The target was an MBL fold metallo-hydrolase from Chloroflexota.

Target sequence: MKLELYPNVHLVEKVRGCNCYLVARPELSVIDTGISGQAKVILNYISTLGLDPLDLRRIFLTHHDIDHIGSAAELQKLTGAEVCMHPADADCVVGKAKRRPFWKNWLSSLATALKKLQTPEINCLVHDGETIGAIQVIHTPGHSAGSISLQYGSVLFVGDLVRGGSSLREAFFLADEDRTQVQASIRRICELDIEVICPGHGRVVFNASGKLRELVACWA

Starting minibinder: DDNPNESIEDKEDRELTPAEKADDKFYDRLDASYDKESKKLNKKIAKTKSDKEKKKLQKELDGKFALYYIIGKLLLWFGDDEQLEKIFLDN

All structures here were modeled, and the effects on binding were estimated from them without any experimental test.

The first variant, I8A/D24N, was predicted to strengthen binding. In binder helix 1, Ala8 gave up the packing of Ile8 against target Phe206. In helix 2, Asp24 had grazed target Gly202 and Arg203, whereas Asn24 grazed only Gly202. Binder Glu20 gained a hydrogen bond to the backbone of target Lys14, while binder Arg14 left target Leu3. These contacts did not readily explain the gain, but the variant became the incumbent, the design on which further substitutions were made.

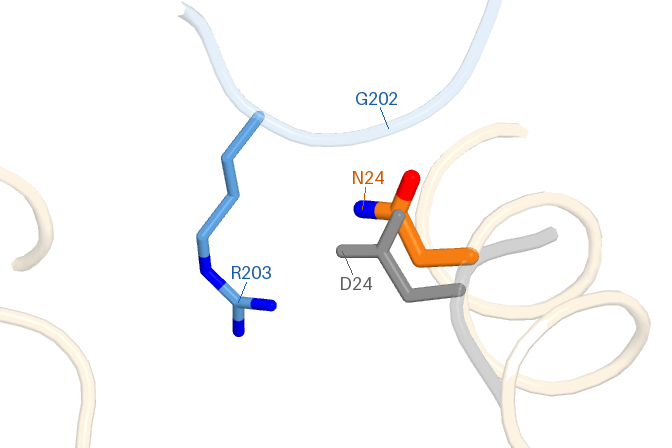
D24N beside target Gly202 and Arg203, with the old side chain in gray, the new one in orange and target residues in blue. The close-ups each come from a single predicted structure, whose polar contacts are dashed; a bond that most other predictions lack is treated as absent in the text.

Y27R/D31N was far inferior to the incumbent by the score. Arg27 kept the tyrosine's contacts with target Arg163 and His201 and added a hydrogen bond to the histidine. Asn31, however, rested on target Phe172 without the salt bridges Asp31 had made to target Arg163 and Arg169, and the binder shifted. Removing an acid and adding a base on helix 2 probably suited this arginine-bearing surface poorly.

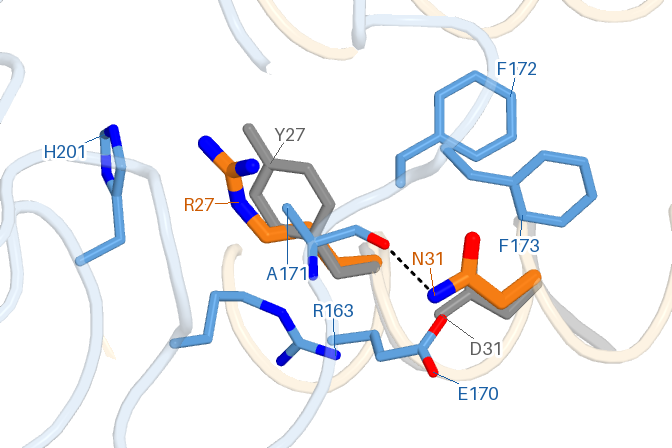
Y27R/D31N near target Arg163, Phe172 and His201, with the old binder overlaid on the new pose.

With D31Y/F78Q, predicted affinity decreased. Tyr31 traded the aspartate's salt bridges for packing against target Arg169 and Phe172 and hydrogen bonds to the backbone of target Glu170 and Phe172. In helix 3, Phe78 had lain against target Leu110, Ala111 and Lys115, whereas Gln78 hydrogen-bonded to target Lys116. The new contacts apparently did not repay the lost charge pairing and nonpolar packing.

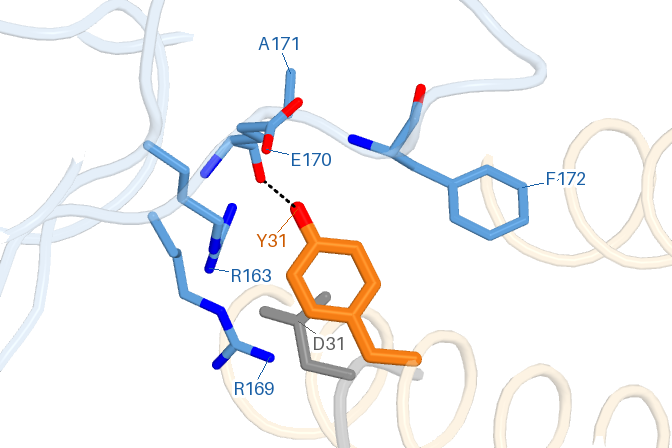
D31Y among target Arg163, Arg169, Glu170 and Phe172.

Y69M/L75E was predicted to be strongly deleterious. In the incumbent's helix 3, Tyr69 sat against target Trp103, Phe172 and Ala175, while Leu75 only brushed target Arg16. The variant could not be placed reliably on the target, so its contacts were unknown. Losing a ring from that aromatic cluster was a plausible cause, though the new charge at position 75 could also have contributed.

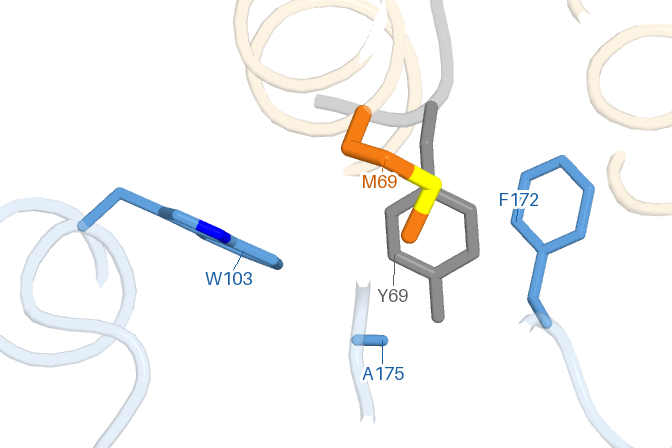
Y69M with target Trp103, Phe172 and Ala175.

K73R/L74M was predicted to weaken binding. Arg73 preserved the lysine's salt bridge to target Asp67 and added a hydrogen bond to the backbone of target Gly17. Met74 reached target Leu110 as well as Leu107, which Leu74 already touched. The local contacts thus offered no explanation, but the binder moved and its Glu20 lost the bond to target Lys14, suggesting that the longer side chains were accommodated at a cost elsewhere.

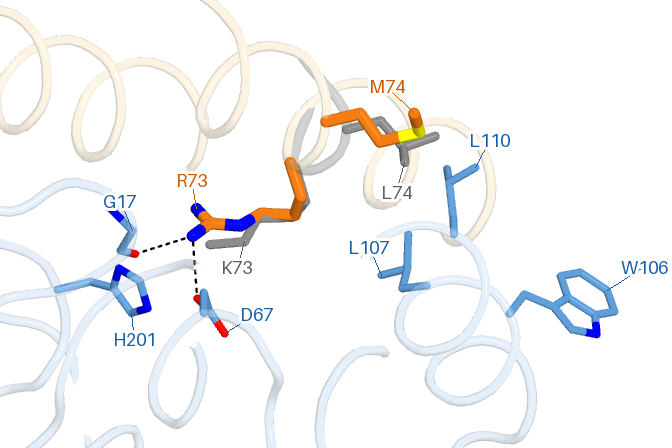
K73R/L74M near target Gly17, Asp67, Leu107 and Leu110.

The single substitution F78Y lowered predicted affinity. The ring left target Leu110, Ala111 and Lys115 for target Ile35, and the binder settled differently, losing both the packing of its Leu74 on target Leu107 and the salt bridge from its Asp81 to target Arg16. As with glutamine earlier, a polar group at position 78 seemed ill suited to this largely nonpolar helical patch.

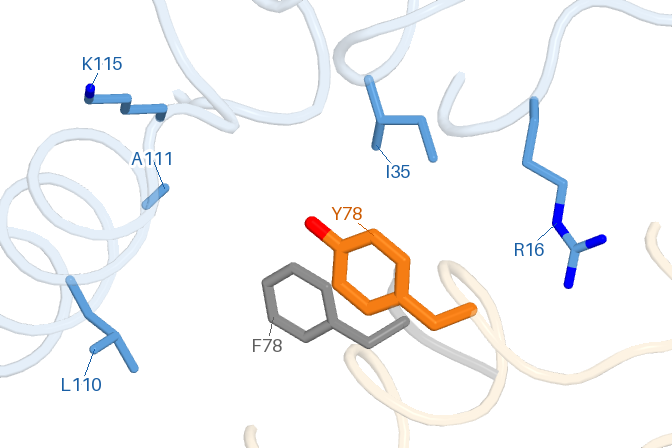
F78Y with target Arg16, Ile35, Leu110, Ala111 and Lys115.

E6Y/L84F was inferior by the score. Binder Glu6, in the N-terminal loop, had no stable partner, while its replacement lay along the target from Leu3 to the target's own Tyr6. In helix 4, Phe84 lost the leucine's glancing contact with target Arg16. The binder shifted, and its Thr17, Ala19 and Glu20 lost their contacts with target Lys14 and Arg16, which may have outweighed the new packing.

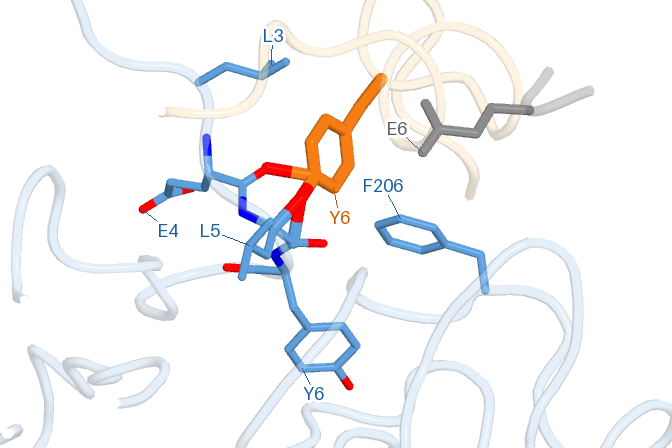
E6Y beside target Leu3 through Tyr6 and Phe206, with the old binder overlaid on the new pose.

For E6S/D80A, predicted affinity fell sharply. Neither glutamate nor serine at position 6 held on to the target, and Ala80 removed only the marginal contact of binder Asp80 with target Arg16. Yet the pose changed, binder Leu76 lost its backbone hydrogen bond to that arginine, and binder Trp77 left target Leu107. Asp80 may have supported the loop after helix 3, but the direct contacts did not account for so large an effect.

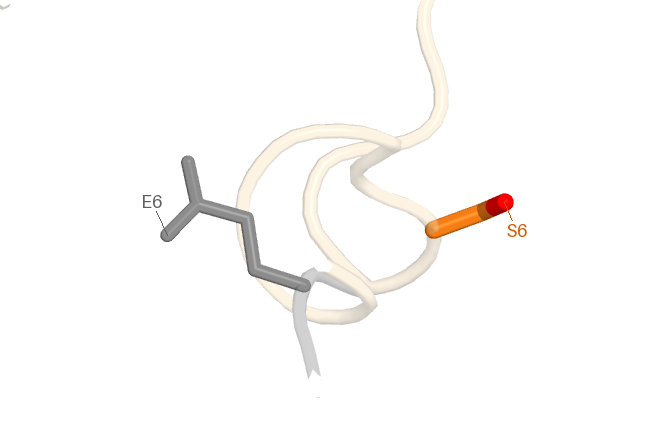
E6S with the old binder overlaid on the new pose and no target residue near enough to draw.

E12I/Y68I was predicted to be beneficial. Glu12 had made no lasting contact, whereas Ile12 packed against target Leu3 and Phe206, and binder Ala8 now met Phe206 too. Position 68 stayed off the interface before and after. A hydrophobic side chain on helix 1 facing a hydrophobic patch was the more visible explanation, although an effect of Ile68 within the binder could not be excluded. Both substitutions passed into the new incumbent.

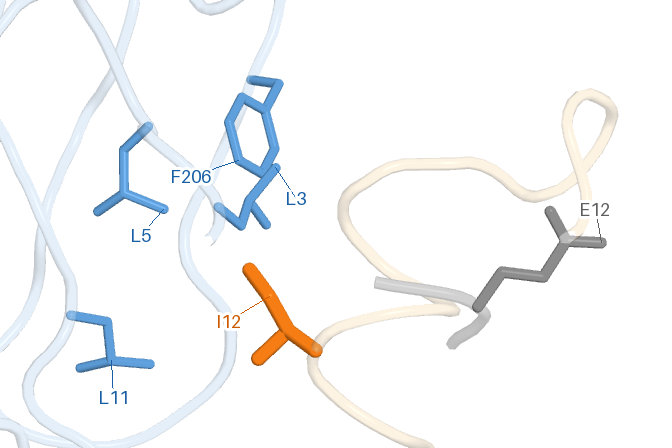
E12I near target Leu3, Leu5, Leu11 and Phe206, with the old binder overlaid on the new pose.

Against this incumbent, D13N/L30Y was predicted to weaken binding. Asn13 lost the salt bridge that Asp13 made to target Arg203. Leu30 had packed against target Phe172, but Tyr30 merely skimmed target Leu174. Binder Tyr34 also came off Phe172, although binder Tyr27 picked it up. Either the missing charge or a poor fit of the larger ring could have been responsible.

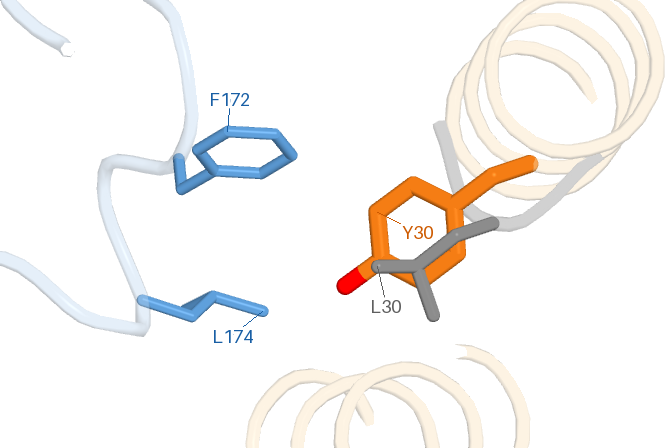
L30Y beside target Phe172 and Leu174.

E15R was predicted to be neutral. Glu15, in helix 1, had sat close to the like charge of target Glu13. Arg15 formed a salt bridge with that residue and a hydrogen bond to the backbone of target Met1. Why this brought no gain was unclear, though charge pairs exposed to water often contribute little. The incumbent was retained.

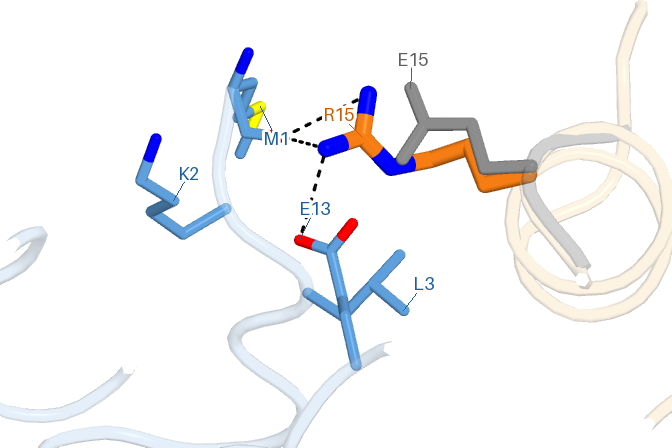
E15R near target Met1, Leu3 and Glu13.

With A66I, predicted affinity increased. Ala66, in binder helix 3, had scarcely reached target Leu174, while the isoleucine packed against both Leu174 and target Trp103. Binder Tyr34 also gained contact with Leu174, and binder Phe78 with target Ala111 and Leu114. The branched side chain probably filled a nonpolar gap and seated the helix more snugly. This variant became the incumbent.

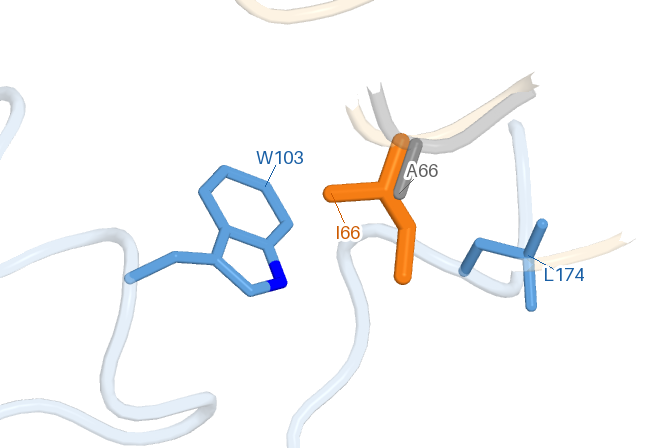
A66I with target Trp103 and Leu174.

E20R/I70L left predicted affinity essentially unchanged and was not adopted. Arg20 exchanged the glutamate's contacts with target Lys14 for packing against target Glu13 and Cys18 and a hydrogen bond to target Asn19. Leu70 kept the isoleucine's contact with target Trp103 and added target Leu107, but binder Leu76 lost its backbone bond to target Arg16. Gains and losses may simply have balanced.

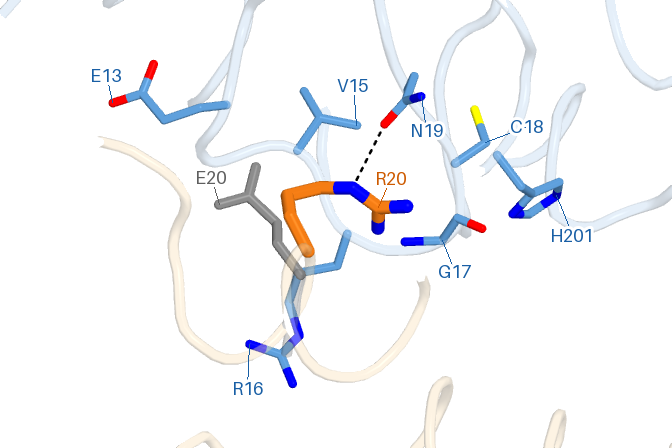
E20R among target Glu13, Arg16, Cys18 and Asn19.

A19H/D23W was predicted to weaken binding greatly. In helix 2, His19 stayed against target Arg16, as alanine had, and added a hydrogen bond to it. Trp23 lay against target Gly17 and His201 but gave up the aspartate's hydrogen bond to the histidine, and binder Glu20 no longer packed against target Lys14. Added bulk at this polar site was a likely problem, though the two substitutions were not tested separately.

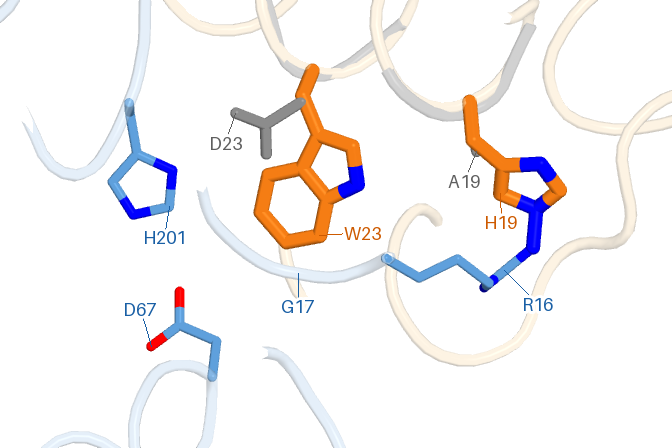
A19H/D23W near target Arg16, Gly17, Asp67 and His201.

D23A/D31V was inferior to the incumbent by the score. Ala23 lost the hydrogen bond to target His201 and found no other partner. Val31 touched target Phe172 in place of the salt bridges to target Arg163 and Arg169, and a new bridge from binder Asp28 to Arg169 evidently did not compensate. Like the asparagine and tyrosine variants, this suggested a preference for an acid at position 31, although each carried a second substitution.

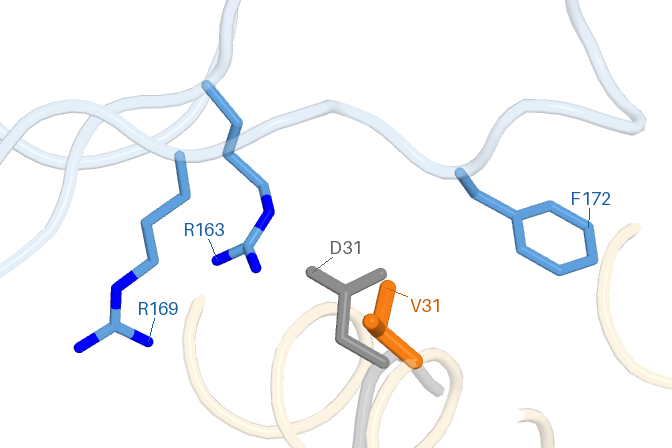
D31V with target Arg163, Arg169 and Phe172.

D23E/L74A was predicted to be deleterious. Glu23 still hydrogen-bonded to target His201 and also packed against it, but binder Asn24 lost its bond to the backbone of target Gly202. Ala74 could not reach target Leu107 and Leu110, which the leucine had covered. The cost could have come from the lost hydrophobic contact, the longer acid, or both.

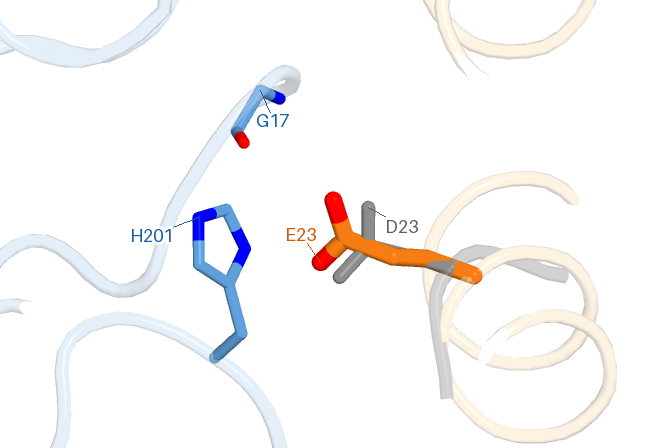
D23E beside target Gly17 and His201.

D23L on its own decreased predicted affinity. Leu23 rested against target His201 without the aspartate's hydrogen bond. Binder Asn24 again lost its bond to target Gly202, while binder Tyr34 and Leu74 lost target Leu174 and Leu110, respectively. Together with the tryptophan, alanine and glutamate variants, this suggested that the site favored a short hydrogen-bonding side chain.

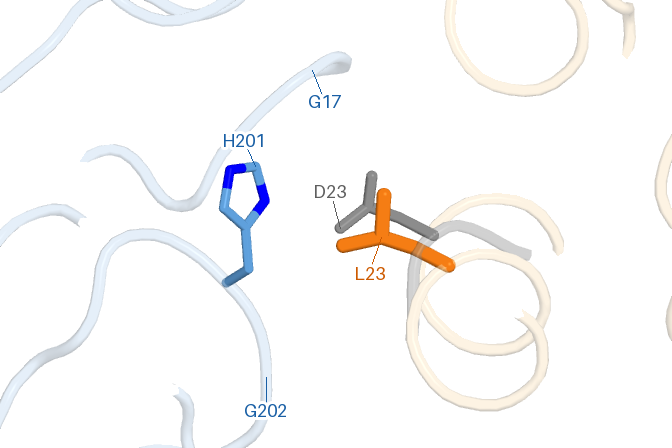
D23L near target Gly17, His201 and Gly202.

D13F was about level with the incumbent by the score and was not kept. Phe13 replaced the salt bridge to target Arg203 with packing against the same residue. Binder Glu9 gained a hydrogen bond to the backbone of target Phe206, while binder Asn24 lost its bond to target Gly202. The charge at position 13 therefore seemed dispensable when another contact took its place, something asparagine had not provided.

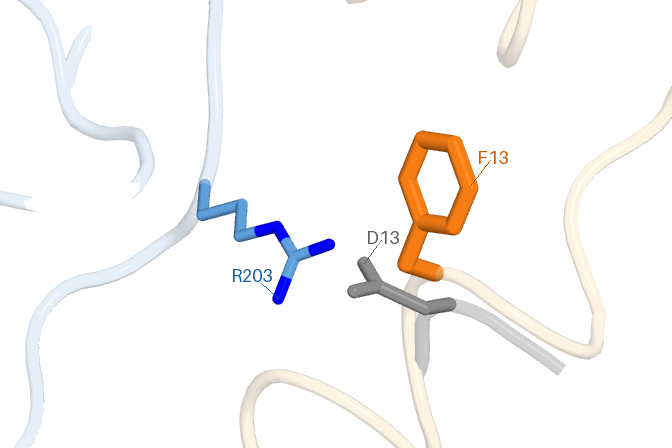
D13F beside target Arg203.

The best design overall was the A66I variant, which carried I8A/E12I/D24N/A66I/Y68I relative to the start. It was far superior to the starting design by the score, and its interface was modeled with confidence.

Final sequence: DDNPNESAEDKIDRELTPAEKADNKFYDRLDASYDKESKKLNKKIAKTKSDKEKKKLQKELDGKFILIYIIGKLLLWFGDDEQLEKIFLDN

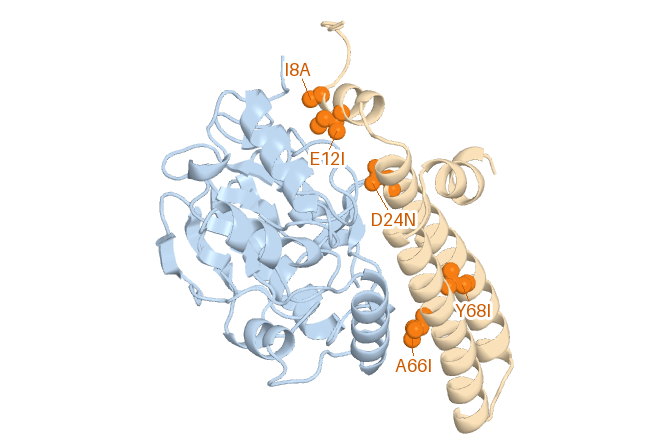
The final complex, with the target in pale blue, the binder in pale orange and the side chains that differ from the start as orange spheres.

Taken together, the predictions favored a binder whose helix 3 presented a broad nonpolar face. Binder Ile66, Tyr69 and Ile70 gathered around target Trp103, while binder Leu74, Trp77 and Phe78 covered the target helix from Leu107 to Lys115. Isoleucine in place of alanine at binder position 66 was the one gain traced to a single substitution. Hydrophobic contact also appeared useful from binder Ile12 to target Leu3 and Phe206, and from binder Leu30 and Tyr34 to target Phe172.

Around this packing, the models favored particular polar partners: a short acid at binder position 23 for target His201, and an acid at position 31 for target Arg163 and Arg169, with binder Tyr27 packed alongside. The best design also kept binder Lys73 paired with target Asp67, and held target Arg16 through binder Asp81 and the backbone of binder Leu76 and Gly79. Binder positions 13, 15, 20 and 70 accepted some changes without benefit. The predictions argued against polar groups at position 78 and hydrophobic bulk at 23. With less certainty, because the substitutions came in pairs, they also argued against making helix 2 more positive opposite target Arg163 and Arg169, removing the ring at 69, shortening Leu74 or replacing Asp80. Added contacts often brought no predicted gain when established ones were lost elsewhere.